The starting design is a 63-residue minibinder with two helices joined by a short strand and a long loop, and it drapes across a DUF4433 domain-containing protein from Gemmatimonadota.

The target sequence is: MYHFTNWRWAIEAMFHFDAAKPTSLLYREDANGHFELVGAMYTAPARTTYADLDARIPLSVARWHEHVNWCLPPRGARQRWGEQRGGHPVFGPASPIATRAACDSVGGRFKPRVLGWMVHVRAFASDDPAVIWSVGHHPGAAGRP

The starting binder is: MSARARRRRARRVARRARRGLRNLRPDDPFFLVGPPGSPSDDEAVEASLRAFEIVERTLERYR

Predicted complex (target, then binder):
């Protein structure tokens, strides 16, 4: 799954919630290699309490989640995003590297927490709330939240 | 909220989404490859509006 992030609305989400201003638009690659729009993403700062998340979008429905324990390539080493080991990405959300020690061993930058809270709304997938609010998975090599 | 009020709100949301399109960027720094091209303006506005309506409907139901 790929993200098109509205940088201004991402900054605004750090200070208040506005349902009309999603942080990102979400895309999935279909079986033919084309990208289709599947929904939107909202974010909240990492410090946001469960009560405040619930007030934004109720926890009984919204799968608010954080991404933790990511190994990122060194800053400025964009080509390293493509590195593979044992059929798996070395860096990013789809990487099996999930400890500081393992990340350091490949020269990566370990992030114990990446961004703050996020929730996906699959606005084009279904009218079924269980599908609309489901947690997306990262595509294999495309590895996106 | 009345149907007329909902339509006015939806139009405001759509106009705001269209003005916000200049701020859209692939979230590239943490991921391998963005998709080829960008979403069309109409697709981006529709996604924002649908997400807004789903959230508002959820808040009305589960408040």
């Amino acid at each position: 799954m790929y993200h098109f992030t509205n940088w201004r609305w991402a900054i605004e989400a750090m200070f208040h919630f506005d349902a009309a201003k999603p942080t990102s638009l979400l895309y999935r690659e279909d079986a033919n290699g084309h990208f289709e729009l599947v929904g939107a993403m909202y974010t909240a700062p990492a410090r946001t309490t469960y009560a405040d998340l619930d007030a934004r979008i109720p926890l009984s429905v919204a799968r608010w989640h954080e991404h933790v324990n990511w190994c990122l390539p060194p800053r400025g080493a964009r080509q390293r995003w493509g590195e593979q080991r044992g059929g798996h990405p070395v860096f990013g959300p789809a990487s099996p590297i999930a400890t500081r020690a393992a990340c350091d061993s490949v020269g990566g930058r370990f992030k114990p927490r990446v961004l703050g809270w996020m929730v996906h709304v699959r606005a084009f997938a279904s009218d079924d709330p269980a599908v609309i609010w489901s947690v997306g998975h990262h595509p294999g090599a495309a590895g996106r939240p | 909220m009345s149907a007329r009020a909902r339509r006015r709100r939806a139009r405001r949301v759509a106009r705001r989404a269209r003005r916000g399109l200049r701020n859209l960027r692939p979230d590239d720094p943490f991921f391998l490859v963005g998709p080829p091209g960008s979403p069309s303006d109409d697709e981006a506005v529709e996604a924002s509006l649908r997400a807004f309506e789903i959230v508002e409907r959820t808040l009305e139901r589960y408040r």

All the structures and mutational effects here are predictions from a model, and none has been checked by experiment.

In the binder's first helix, R16 forms a salt bridge with target D18, and just beyond it the backbone of binder N23 and R25 hydrogen-bonds to target W7 and T5. The loop passes over the target's aromatic F4, Y27 and F35. The second helix lays F52, I54, V55, T58 and Y62 along a largely hydrophobic surface that includes target A19, Y42, P58 and W133.

The first candidate is R50L, at a second-helix arginine that rests against target F124. The mutation is predicted to be deleterious, and the binder can no longer be placed reliably. Arginine's long, flexible side chain may cover the ring while keeping its tip in water, which a short, branched leucine cannot do.

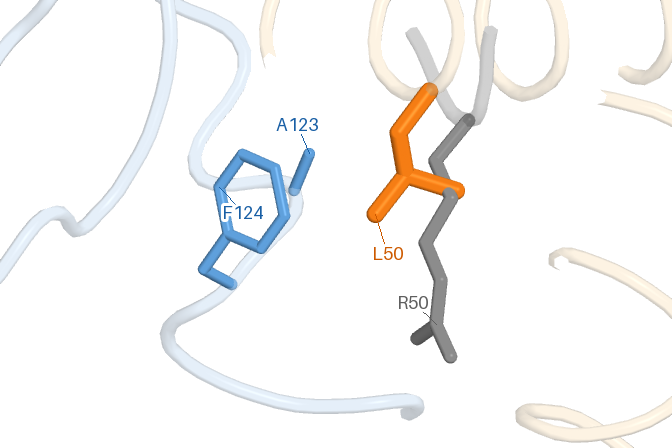
R50L is shown beside target A123 and F124, with the old side chain gray, the new one orange and target residues blue. Throughout, dashed lines are the polar contacts of just the one model drawn; the text counts only contacts that most of the models share.

F31Y adds a hydroxyl to a loop phenylalanine that contacts target W70. This is predicted to be deleterious, with no dependable binding pose. The ring may have little room for an extension at its tip, though there are no contacts to confirm that.

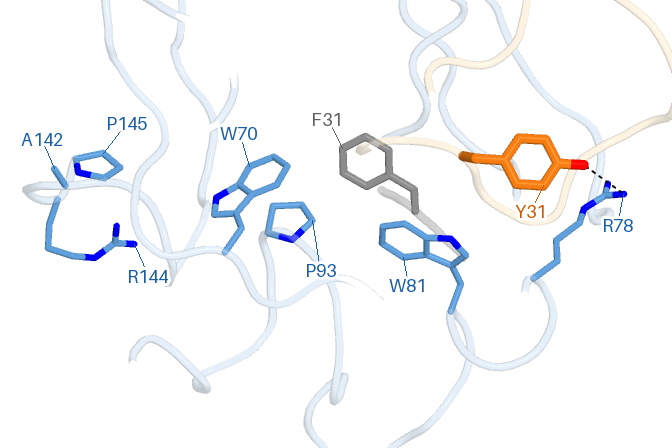
F31Y is shown with nearby target residues, including W70, R78, W81 and P93.

E43A trims a second-helix glutamate that only grazes target Y27 and L37. It is predicted to be beneficial and becomes the working design. The alanine makes just marginal contact with target L37 and F124, so the gain probably comes from removing a bulky, charged group from a hydrophobic edge.

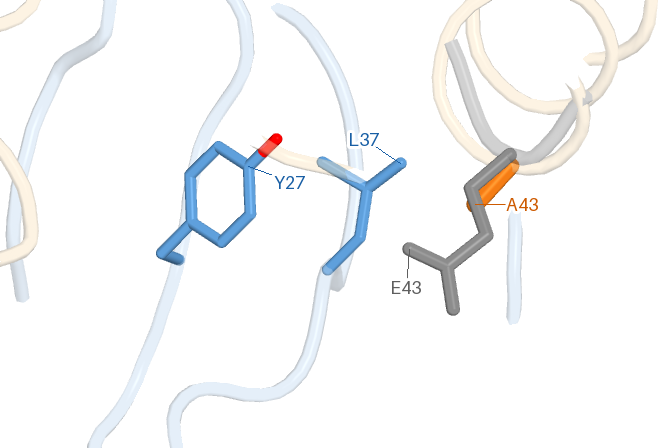
E43A is shown next to target Y27 and L37.

P35F replaces a loop proline lying against target F4 and F35. The predicted effect is neutral, and the proline stays. The new ring only brushes target R78, while elsewhere binder R50 gains a hydrogen bond to the backbone of target A123. Proline seems dispensable here, but the phenylalanine finds no aromatic partner.

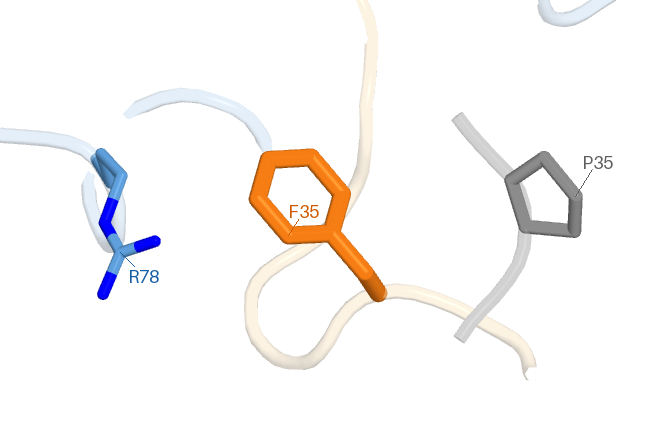
P35F is shown near target R78, with the old binder laid onto the new pose.

S38A takes the hydroxyl off a loop serine at the fringe of target F4. It is predicted to be neutral and is not kept. Alanine is equally peripheral, and although some neighboring contacts are exchanged, the hydroxyl appears to contribute little.

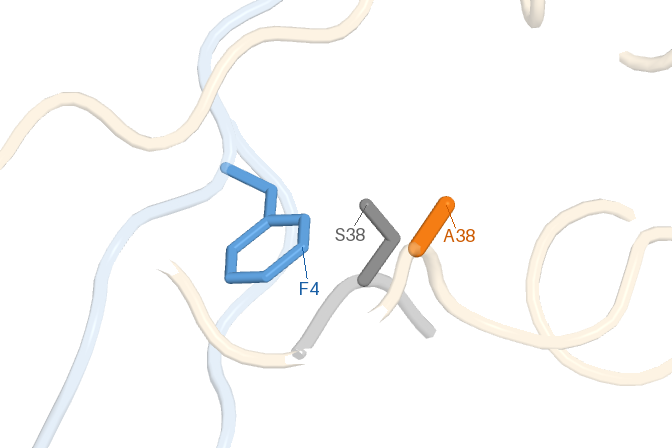
S38A is shown beside target F4.

A44K/S48N lengthens two second-helix residues, the alanine just within reach of target L25 and L37, and the serine of target P22 and L25. The pair is predicted to be beneficial and joins E43A in the working design. Binder K44 now lies against target F4, L25 and L37, presumably using its methylene chain as a hydrophobic surface. Binder N48 contacts target P22 and hydrogen-bonds to the backbone of target A20. Both seem to close gaps left by shorter side chains, but their contributions cannot be separated.

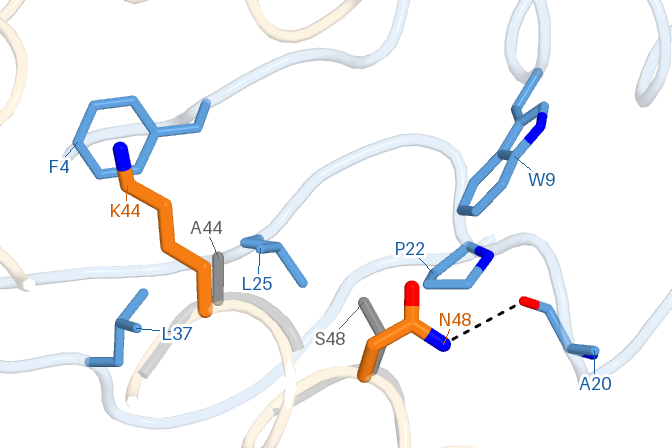
A44K/S48N is shown with target F4, W9, A20, P22, L25 and L37.

N48D puts a carboxylate in place of the amide that bonds to target A20 and touches target P22. This is predicted to be strongly deleterious, and no convincing pose remains. Asparagine can donate a hydrogen bond to a backbone carbonyl, whereas aspartate has nearly the same shape but no donor, and a charge that is costly to bury. Either difference could account for the loss.

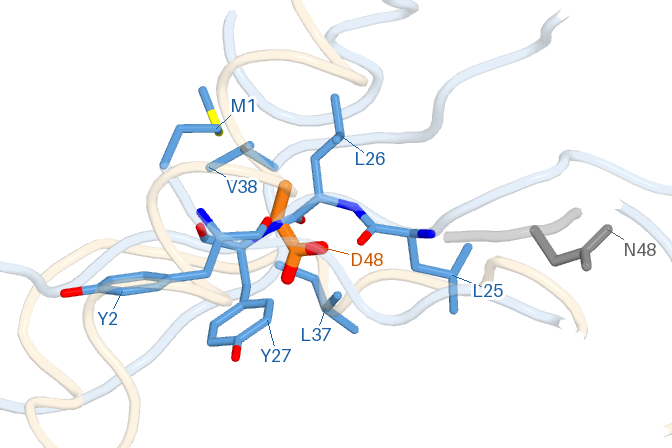
N48D is shown laid onto the earlier design's pose, with target residues including Y2, L25, Y27 and L37.

F52L alters the second-helix ring that covers target A19 and A20. It is predicted to be strongly deleterious. Leucine still reaches both alanines, but the binder shifts, and its L32 and P39 lose contact with target W81 and F35, respectively. A broad ring over these small residues may help set the position of the whole helix.

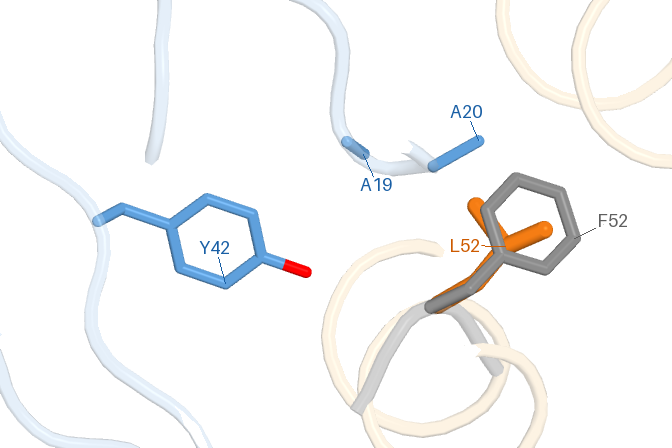
F52L is shown with target A19, A20 and Y42.

I54R changes an isoleucine nestled among target V121, A123, I132 and W133. The prediction is strongly deleterious, with no well-defined complex. The likely cause is that this hydrophobic patch offers neither room for arginine nor a partner for its charge.

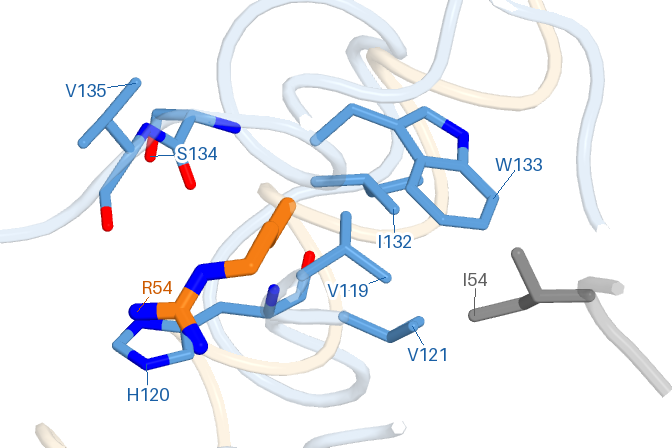
I54R is shown laid onto the earlier design's pose, with target residues including V121, I132 and W133.

A43L enlarges the alanine introduced earlier, which now lightly touches target L37. It is predicted to be deleterious, so alanine stays. Leucine makes only glancing contact with target L37 and F124, the pose moves, and the first helix loses its salt bridge to target D18 and its hydrogen bond to target N6. Since alanine outperforms both glutamate and leucine, small size probably matters more here than hydrophobicity.

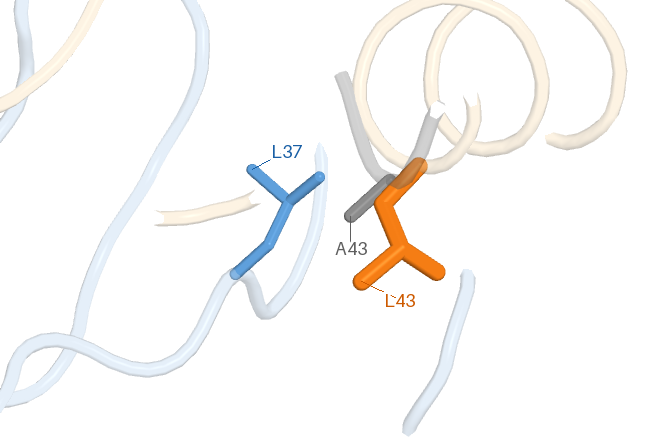
A43L is shown beside target L37.

A17R changes a first-helix alanine that skims target W9. This is predicted to be strongly deleterious. The arginine finds no lasting partner and the binder is displaced, with its V13 leaving target A20 and its R16 leaving target K21. The extra bulk, or another positive charge in an arginine-rich helix, may keep that helix from settling against the target.

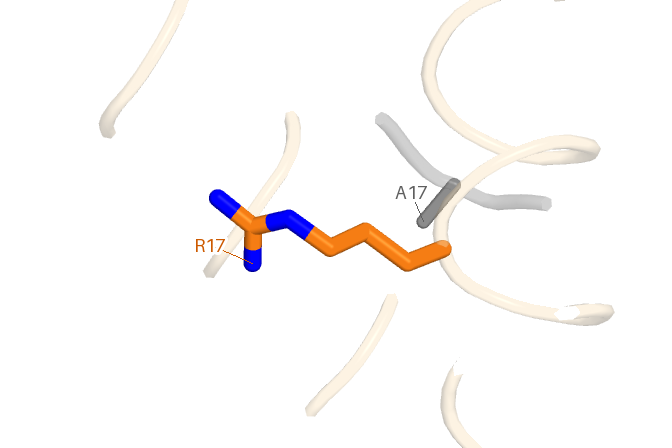
A17R is shown with the old binder laid onto the new pose and no target residue close enough to draw.

F31H revisits the loop phenylalanine, which in the working design now sits against target H3, M41 and M118. The mutation is predicted to be beneficial and is carried forward. Histidine makes no steady target contact, while binder F30 trades target L115 for P93, so the contacts do not explain the gain. Taken with the tyrosine result, it may mean that this position prefers a smaller ring, since added polarity alone does not help.

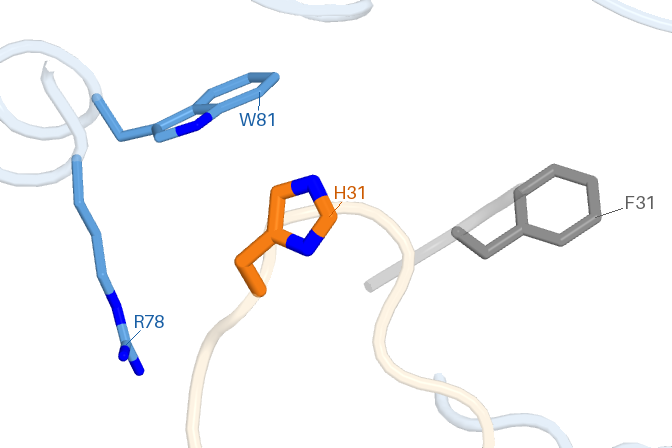
F31H is shown near target R78 and W81, with the old binder laid onto the new pose.

P39R replaces a loop proline surrounded by target F4, Y27, F35, E36 and L37. It is predicted to be strongly deleterious. Arginine retains only a faint contact with target Y27, and binder K44 comes away from target F4. Proline's compact ring probably both fits this aromatic patch and holds the backbone in shape ahead of the second helix.

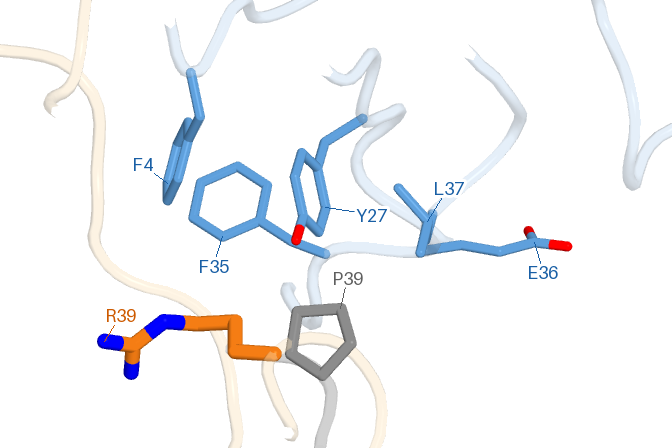
P39R is shown with target F4, Y27, F35, E36 and L37.

V55A shortens a second-helix valine that meets target F17, A19, Y42 and I57. The effect is predicted to be strongly deleterious, and the binder's placement becomes uncertain. Removing two methyl groups most likely leaves a cavity in the middle of the hydrophobic interface.

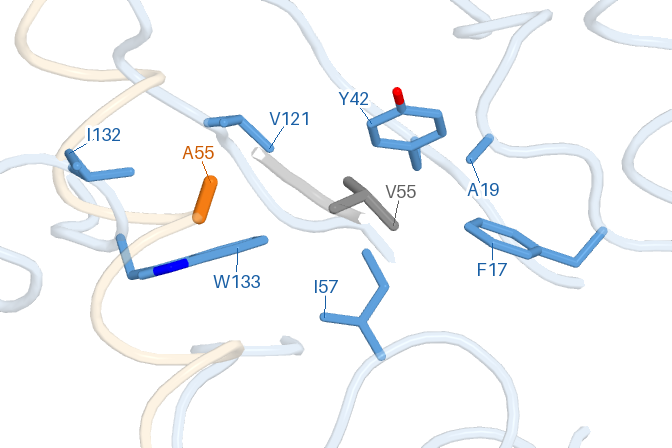
V55A is shown laid onto the earlier design's pose, with target residues including F17, A19, Y42 and I57.

L24I moves the branch point of a strand residue in contact with target F4 and N6. It is predicted to be neutral, and leucine is retained. Isoleucine keeps the contact with target F4 but not N6. Binder R25 gains contact with target W7, while binder D27 loses a backbone hydrogen bond to target H3, and these and other small rearrangements seem to cancel.

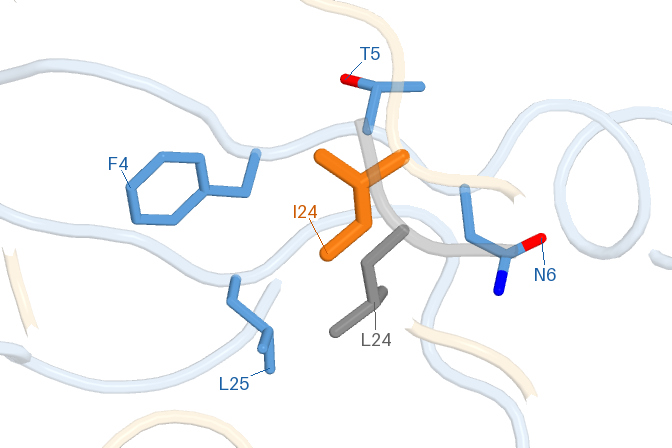
L24I is shown with target F4, T5, N6 and L25.

P35R returns to a loop proline that by now leans on target Y27 and F35. It is predicted to be beneficial and enters the working design. Arginine keeps the contact with target F35 and adds a salt bridge to target E29, while binder H31 now rests against target Y27 and hydrogen-bonds to it. Because phenylalanine here is neutral, albeit in an earlier background, charge pairing is a likelier explanation than added bulk.

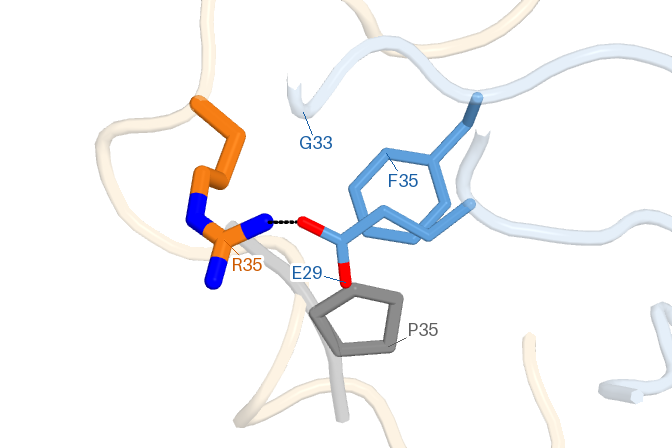
P35R is shown with target E29, G33 and F35, with the old binder laid onto the new pose.

The best design overall is F31H/P35R/E43A/A44K/S48N, which has a confidently modelled interface and is predicted to be a large improvement on the start.

Its sequence is: MSARARRRRARRVARRARRGLRNLRPDDPFHLVGRPGSPSDDAKVEANLRAFEIVERTLERYR

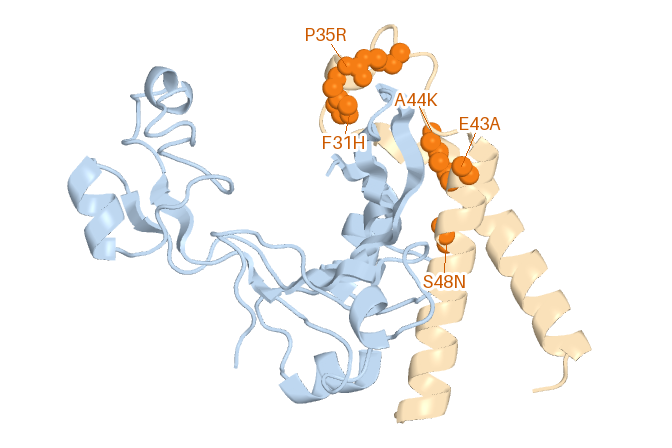
The final complex is shown with the target pale blue, the binder pale orange and the side chains that differ from the start as orange spheres.

Against this target, the predictions favor a binder whose second helix fits the hydrophobic surface closely. That means an aromatic F52 over target A19 and A20, and branched aliphatic I54 and V55 against the patch around target Y42 and W133. The same helix does best with arginine at 50 beside target F124, a small residue at 43, and the pairing of a long K44 with a neutral N48 that can hydrogen-bond to the target backbone. The binder's strand pairs with the target's backbone around T5, and its loop is best served by proline at 39 on the aromatic patch, arginine at 35 opposite target E29 and, for less clear reasons, histidine at 31.

Binder positions 24 and 38 appear to tolerate conservative changes. The predictions argue against introducing charge at binder positions 39, 48 or 54, shrinking the side chains at 50, 52 or 55, and enlarging those at 17, 31 or 43.